A nanobody against an archaeal UPF0147 family protein

The starting design is a 126-residue nanobody that sets its three binding loops, CDR1 to CDR3, against a largely helical, acidic face of an archaeal UPF0147 family protein. Every structure and effect on binding described here comes from computation rather than experiment. Residues are numbered sequentially along each chain, not by an antibody convention.

Target sequence: MTMQDQRIQSIIESMQEIANDSTVPRNVKEKLQLIVKVLQNEAEDILLRKDKALSELDEIAEDTNLQAYTRTQIWNMVSVLEMI

Starting design: EVQLVESGGGLVQPGGSLRLSCAASGFYSEYRPLYWVRQAPGKGLEWVATIKGKSRKTYYVDSVKGRFTISRDNAKKSLYLQMNSLRAEDTAVYYCARLKRYGLFRRGPPPGSLYRGQGTLVTVSS

Co-folded model of the target and the binder:
């Protein structure tokens, strides 16, 4: 498993942890699960998977019903994902 | 690498209209935001408008709201700026731009954070 694969898997685990948090709105949990599937799609180039995931995280971060804590977690994921 | 080429500038009277175009070549991402920025003679770079790739949400500097419309055509790898009701203070070199890294700057990205083209001159003069 490459270092890049390990970074992607770490991001996926973080998204799943947020998706299991009872304080996170259901629509955000569903979007995070879709992003996990985007990142896991090995048929697509890694840069395309990255761009799709970043754009979806940006849309989640604009959700007006999102708690500040969750918004910060989304920003942290954006920062880590951009580094890949 | 991405290359950006602006066109459509020219001389126009106050109250007139122009449509700027930007052609992207090289690596293009339909998921990344695109920007118009401008530089008036003797001034710094000013952010004008943003369009997001997926949601296509748009954002404008207050001075151009209601007069300018940003749009994109991802199939043609192109970005546009429709400028109506032009004023003398709109005189500037206009640049099409993309962030070097995906950033969440809906308004006013730092100048050093941008890839941009050579620009197209817009002159609004009686």
């Amino acid at each position: 498993m490459t270092m890049q694969d390990q970074r992607i898997q770490s991001i996926i685990e973080s998204m799943q942890e947020i998706a299991n948090d009872s304080t996170v709105p259901r629509n955000v949990k569903e979007k995070l699960q879709l992003i996990v599937k985007v990142l896991q799609n090995e048929a697509e180039d890694i840069l395309l998977r990255k761009d799709k995931a970043l754009s979806e995280l940006d849309e989640i971060a604009e959700d007006t019903n999102l708690q500040a804590y969750t918004r910060t977690q989304i920003w942290n994921m954006v920062s880590v994902l951009e580094m890949i | 690498e991405v290359q950006l080429v602006e066109s459509g500038g020219g001389l126009v009277q106050p109250g007139g209209s122009l449509r700027l175009s930007c052609a992207a070549s090289g690596f293009y991402s339909e998921y990344r935001p695109l920007y118009w920025v401008r530089q008036a003679p003797g001034k710094g770079l000013e952010w004008v408008a943003t369009i997001k790739g997926k949601s296509r949400k748009t954002y404008y500097v207050d001075s151009v709201k209601g007069r300018f419309t940003i749009s994109r055509d991802n199939a043609k790898k192109s970005l546009y700026l429709q400028m109506n009701s032009l004023r003398a203070e709109d005189t500037a070199v206009y640049y099409c731009a993309r962030l070097k890294r995906y950033g969440l700057f809906r308004r006013g990205p730092p100048p050093g954070s941008l890839y941009r083209g050579q620009g197209t001159l817009v002159t609004v003069s009686s």

In the binder's CDR1, Tyr31 lies against target Leu48, Asp51, Lys52 and Ser55, while Arg32 pairs with target Asp51 and Glu82. CDR2 presents Lys52, Lys54 and Lys57 to the target carboxylates between Glu56 and Glu62. In CDR3, Tyr102 covers target Leu54, Leu104 meets target Trp75, and Arg106 forms salt bridges with target Asp58 and Glu62. Each variant is made from, and compared with, the best design so far, called the parent sequence.

For L104I, the affinity prediction is little departure from the parent sequence. The isoleucine keeps contact with target Trp75 and exchanges Asp58 for Val78, suggesting that this nonpolar patch accepts either isomer. Leucine is retained.

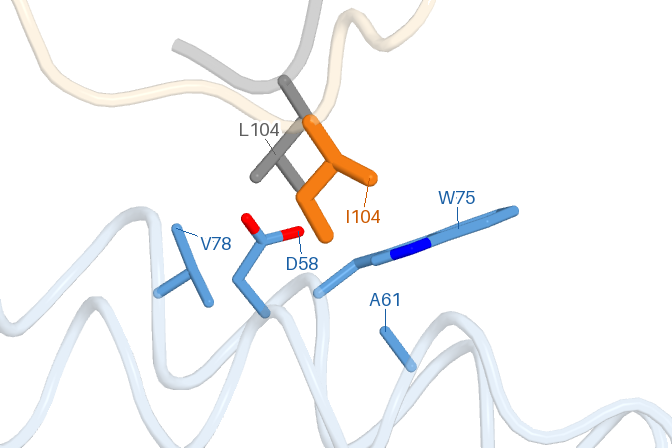
L104I is shown with the old side chain in gray, the new in orange, and target Asp58, Ala61, Trp75 and Val78 in blue. Here and below, any dashes link polar atoms that lie close in one sampled model; the text goes by what most predictions agree on, which may be fewer bonds.

If the binder carries K52Y, S55I, L104T and R106Y, it is predicted to bind far less strongly. No reliable pose emerges. Binder Lys52 and Arg106 had paired with target Asp58 and Glu62, and binder Ser55 had hydrogen-bonded to target Glu59, so lost polar complementarity is a plausible cause. The variant is dropped.

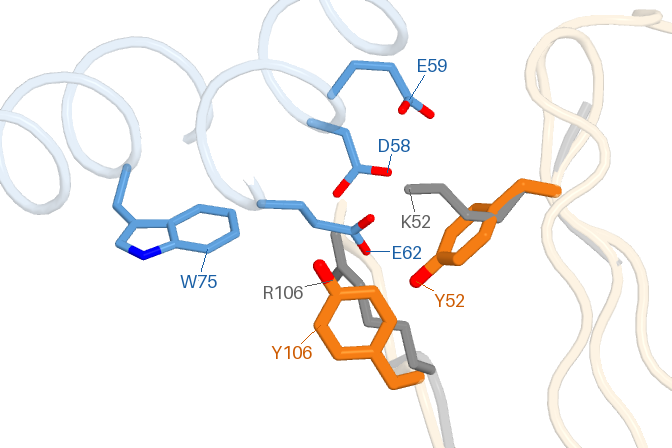
R106Y and K52Y are laid onto the earlier pose, beside target Asp58, Glu59, Glu62 and Trp75.

With Y31F, F105G, R106L and G108R in place, the binder is expected to outbind the parent sequence. Its Phe31 keeps the tyrosine's neighbors without the hydroxyl, and its Gly105 gains a backbone hydrogen bond to target Asp58, perhaps because glycine lets the loop approach closely. Binder Leu106 gives up the arginine's salt bridges, and Arg108 makes no lasting contact. No substitution can be credited alone, and all four are carried forward.

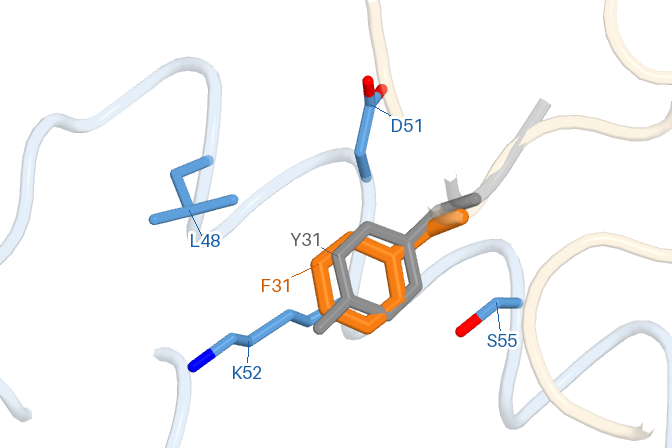
Y31F is shown with target Leu48, Asp51, Lys52 and Ser55.

For predicted binding, the combination of F31Q, R32Q, K54L and K57Y is severely detrimental. The variant cannot be placed with confidence and is set aside. It removes the ring lying on target Leu48 along with salt bridges to target Asp51, Glu56, Glu59 and Asp63, probably sacrificing both fit and charge attraction.

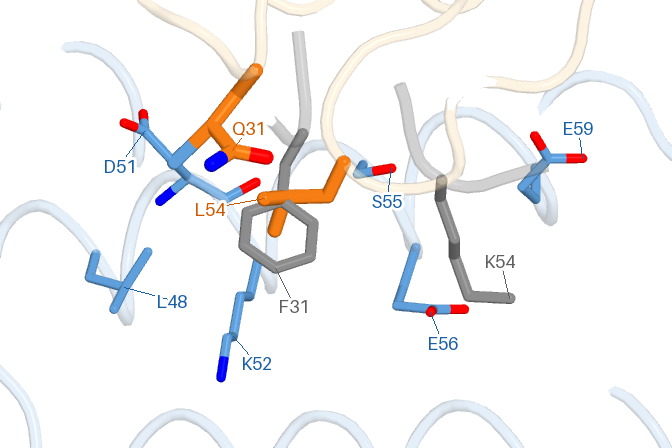
F31Q and K54L appear with target Leu48, Asp51, Glu56 and Glu59.

For F31Y, R101G, G105L and R108G together, computed affinity declines steeply from the parent sequence, which stands. There is no dependable pose to inspect. Leucine may disturb the bond between binder Gly105 and target Asp58, and removing arginines may weaken long-range attraction, although neither had much direct contact.

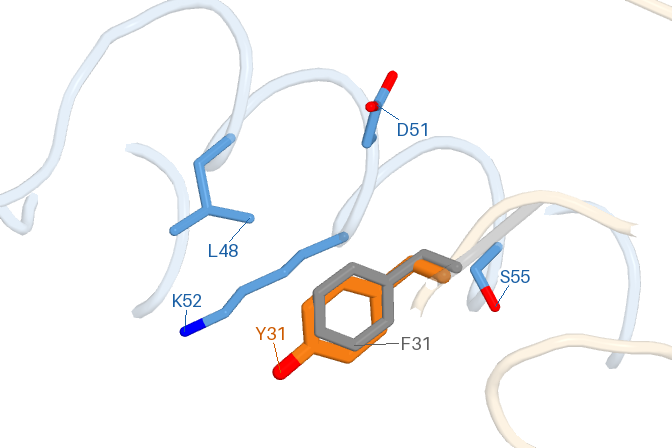
F31Y is shown beside target Leu48, Asp51, Lys52 and Ser55.

If Y102Q is made alone, the binder is expected to bind much less strongly. Its Tyr102 had rested on target Leu54 and Asp58, with a backbone hydrogen bond to Glu82, whereas the variant finds no convincing pose. The ring seems to support the loop in this parent sequence, and it is kept.

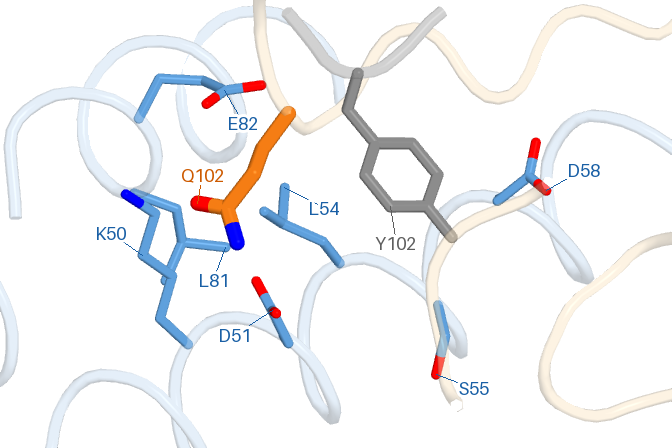
Y102Q is laid onto the earlier pose, near target Leu54, Asp58 and Glu82.

With L99G in place, the modelled binder outbinds the parent sequence. Neither residue at this position holds a contact with the target, but binder Tyr28 now packs against target Asp45, and binder Tyr102 against target Ser55. The benefit is presumably indirect, through the way the loops settle. Gly99 is carried forward.

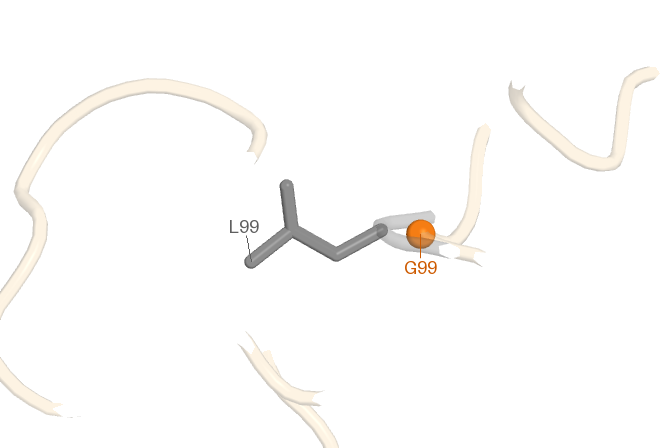
L99G is shown with no target residue close enough to draw.

For computed binding, Y28F, F31Y, G105L and L106R are together highly detrimental. Binder Tyr28 had hydrogen-bonded to target Asp45 and leaned on Leu47 and Leu48, and phenylalanine does neither. Binder Leu105 loses the backbone bond to target Asp58, binder Arg106 recovers no salt bridge, and the pose shifts. None is retained.

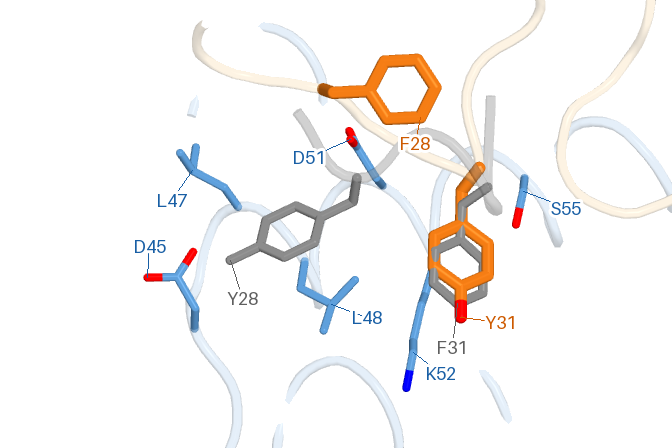
F31Y and Y28F appear with target Asp45, Leu47, Leu48 and Asp51.

For R56G, predicted affinity stays about level with the parent sequence. This CDR2 position has no persistent target contact before or after, which fits the result, although binder Leu104 slips off target Trp75. The parent sequence is unchanged.

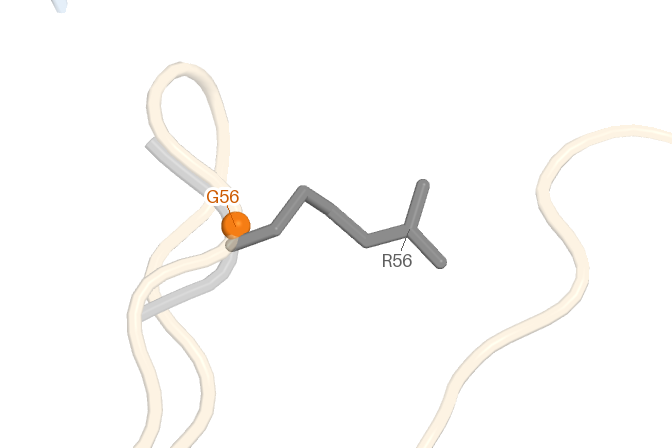
R56G is shown without target residues, none being near enough.

If the binder receives F31Y, G105L, L106R and R108G, it is predicted to bind less strongly. Its Tyr31 keeps the same neighbors, and its positions 106 and 108 remain disengaged. The backbone bond from binder Gly105 to target Asp58 disappears and some CDR1 and CDR2 packing is lost, either of which could contribute. The variant is dropped.

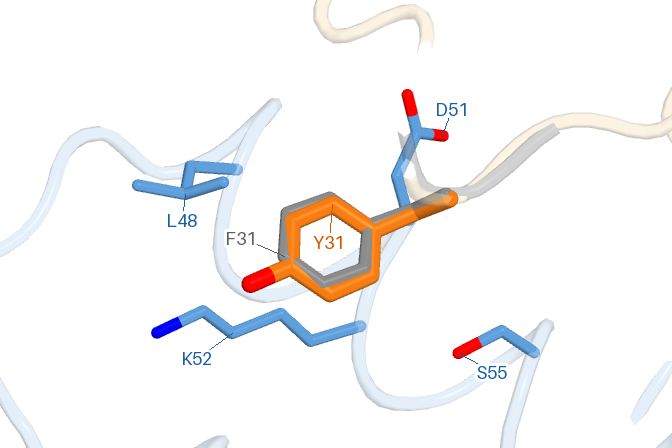
F31Y is drawn among target Leu48, Asp51, Lys52 and Ser55.

With Y28F, K52N, K54N and L104S in place, the binder is expected to fall far short of the parent sequence. The asparagines still reach target Glu59 and Glu56 but cannot replace the lysines' salt bridges. Serine only grazes target Asp58, where leucine had covered a broad patch including Leu57, Ala61 and Trp75. Binder Phe28 disengages and the pose moves. With losses in every loop, the variant is discarded.

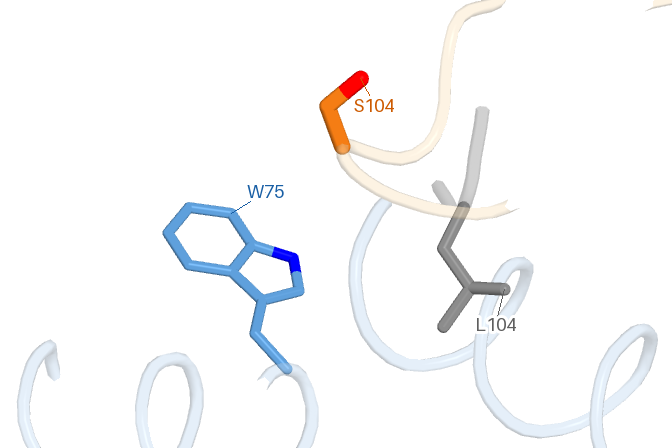
L104S is shown by target Trp75, with the old binder laid onto the new pose.

For predicted binding, Y28F alone is detrimental. Removing the hydroxyl eliminates the hydrogen bond to target Asp45, and the ring also leaves target Leu47 and Leu48, suggesting that the bond holds it in position. New contacts from binder Phe27 and Ser29 apparently do not compensate, and tyrosine stays.

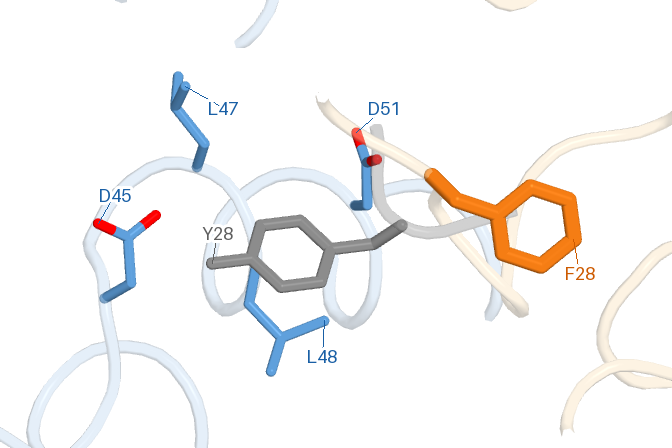
Y28F is shown with target Asp45, Leu47, Leu48 and Asp51.

For F31Y, S55G, G99L and G105L, the affinity prediction is a large decline from the parent sequence. Binder Leu105 touches target Asp58 but lacks the backbone bond, and binder Gly55 loses a faint contact with target Glu59. Binder Tyr28 also lets go of target Asp45 and Leu47, consistent with an indirect role for position 99, though this variant does not isolate it. Nothing is carried forward.

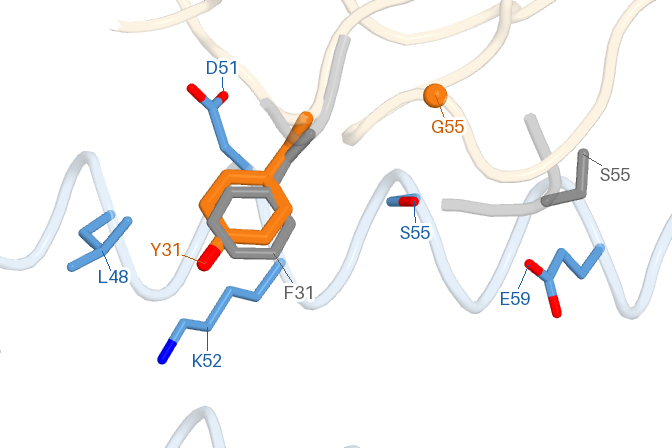
F31Y and S55G appear with target Leu48, Asp51, Lys52, Ser55 and Glu59.

If R56G, R101K, Y102Q and R107Y are made together, the binder is predicted to bind more strongly. Where its Arg101 had merely brushed target Glu82, lysine lies along target Trp75, Val78, Ser79 and Glu82 and hydrogen-bonds to Ser79, a setting suited to a nonpolar stem with a polar tip. Binder Gln102 adds a hydrogen bond to the backbone of target Leu54 and keeps the backbone bond to Glu82. Binder positions 56 and 107 stay out of steady contact.

Since Y102Q fared badly alone in an earlier parent sequence, its effect appears to depend on its surroundings, possibly binder Lys101 or Gly99. All four substitutions enter the parent sequence.

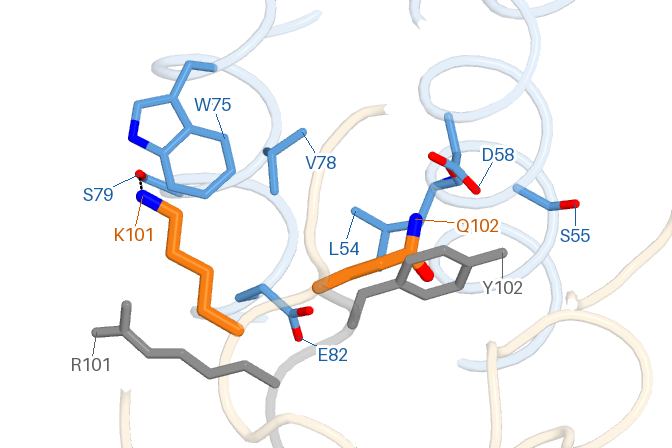
Y102Q and R101K are shown with target Leu54, Trp75, Val78, Ser79 and Glu82.

With L104V in place, the modelled binder greatly underperforms the parent sequence. Valine touches target Ala61, Trp75 and Val78 but no longer reaches Leu57 or Ile74, and binder Lys101 loses its bond to target Ser79 and part of its packing. Given the earlier tolerance of isoleucine, insufficient size is a likelier cause than branching. Leucine stays.

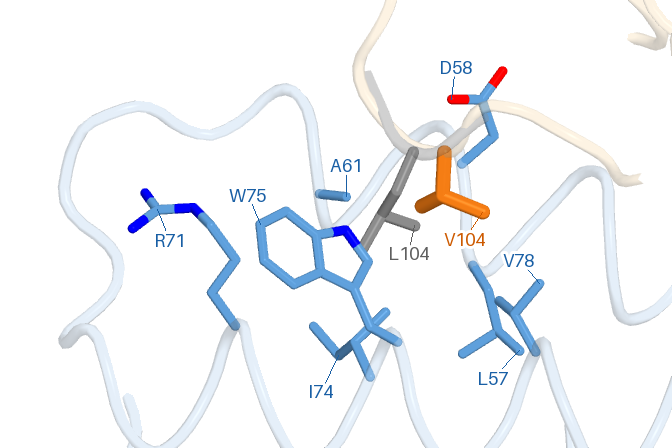
L104V is drawn among target Leu57, Ala61, Ile74, Trp75 and Val78.

For computed binding, Y28F is strongly detrimental in this parent sequence. No trustworthy pose remains. Binder Tyr28 had engaged target Asp51 as well as Asp45, Leu47 and Leu48, so more of the interface may now depend on its hydroxyl. Tyrosine is again kept.

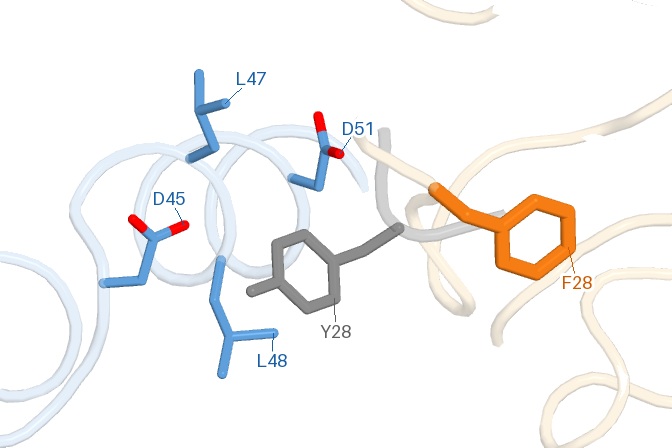
Y28F is laid onto the earlier pose, beside target Asp45, Leu47, Leu48 and Asp51.

For F31Y, S55T, Q102Y and P111L, predicted affinity declines from the parent sequence, which is retained. Contacts at binder positions 31, 55 and 111 hardly change. Binder Tyr102 rests on target Leu54 and Asp58 but lacks glutamine's bond to the Leu54 backbone, and binder Lys101 withdraws from target Trp75 and Val78. This hints that the adjacent CDR3 positions work together.

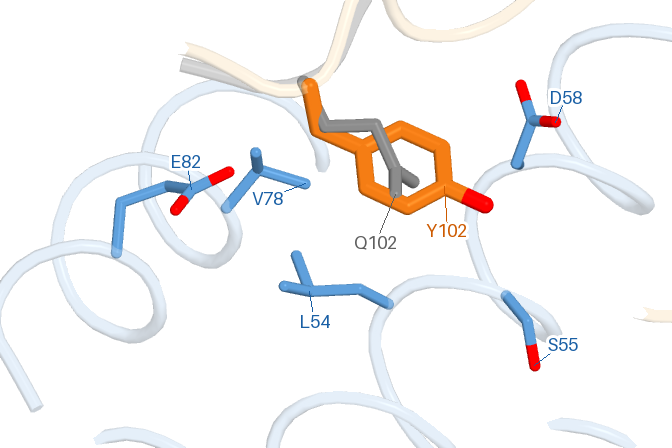
Q102Y is shown with target Leu54, Ser55, Asp58, Val78 and Glu82.

If the binder carries R98Y, K100N, Q102L and L104Y, it is expected to bind far less strongly. Its placement is uncertain, so any explanation is tentative. Positive charges near target Glu82 vanish, leucine cannot supply glutamine's side-chain hydrogen bond, and tyrosine may be too bulky beside target Trp75. The variant is dropped.

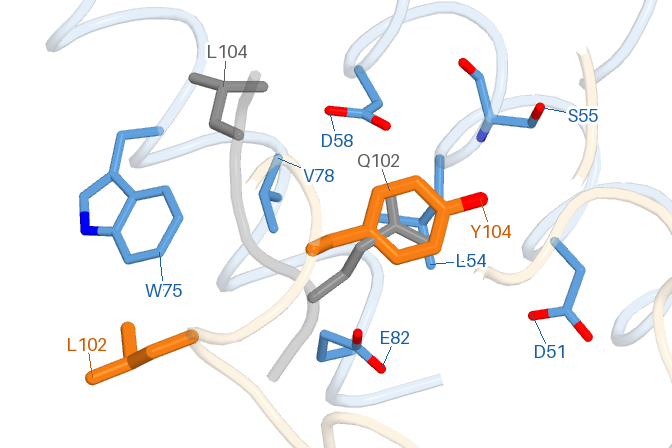
L104Y and Q102L are laid onto the earlier pose, near target Leu54, Asp58, Trp75 and Val78.

With F31Y, K101G, Q102Y and G105L in place, the binder is predicted to trail the parent sequence by a wide margin. Its Gly101 keeps only a trace of contact with target Glu82, and its Tyr102 touches target Leu54 and Glu82 without hydrogen-bonding to either. Binder Leu105 trades the bond to target Asp58 for contact with Trp75, while binder Leu104 leaves target Ala61 and Ile74. CDR3 seems broadly loosened, and the parent sequence stands.

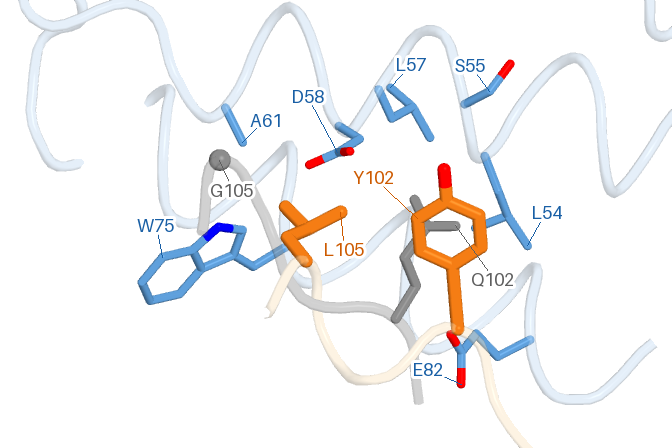
Q102Y and G105L appear with target Leu54, Asp58, Trp75 and Glu82.

The best design overall therefore carries Y31F, R56G, L99G, R101K, Y102Q, F105G, R106L, R107Y and G108R. Its interface is modelled with confidence, and its predicted binding is far better than that of the starting design.

Final sequence: EVQLVESGGGLVQPGGSLRLSCAASGFYSEFRPLYWVRQAPGKGLEWVATIKGKSGKTYYVDSVKGRFTISRDNAKKSLYLQMNSLRAEDTAVYYCARGKKQGLGLYRPPPGSLYRGQGTLVTVSS

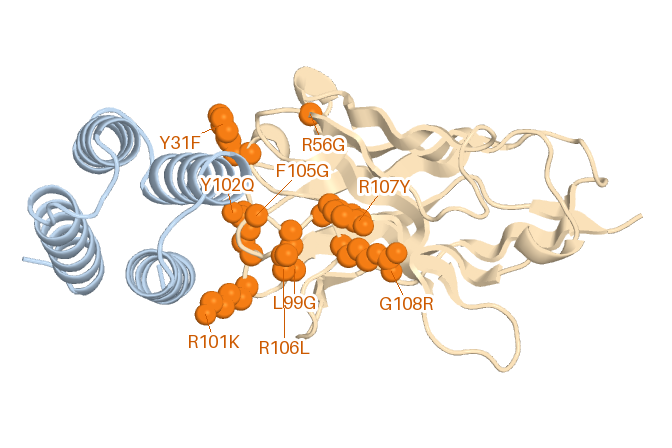
The whole final complex shows the target in pale blue, the binder in pale orange, and side chains that differ from the start as orange spheres.

Against this target, the predictions favor a binder that combines close packing with positive charge facing the acidic helices. In CDR1 they favor Tyr28, whose hydroxyl reaches target Asp45, an aromatic ring at position 31, and Arg32 near target Asp51 and Glu82. Phenylalanine at binder position 31 accompanies the better designs, though it is never compared with tyrosine in isolation. In CDR2 they favor Lys52, Lys54 and Lys57 opposite target Glu56, Asp58 and Glu62, on evidence from combined substitutions.

In CDR3 the predictions favor Gly99, the pairing of Lys101 with Gln102, an aliphatic side chain of leucine's size at 104 beside target Trp75, and Gly105 with its backbone bonded to target Asp58. They disfavor removing the hydroxyl of binder Tyr28, shortening its Leu104, or introducing Gln102 without a supporting loop. Less directly, they also argue against placing leucine at binder position 105 or neutralizing the CDR2 lysines.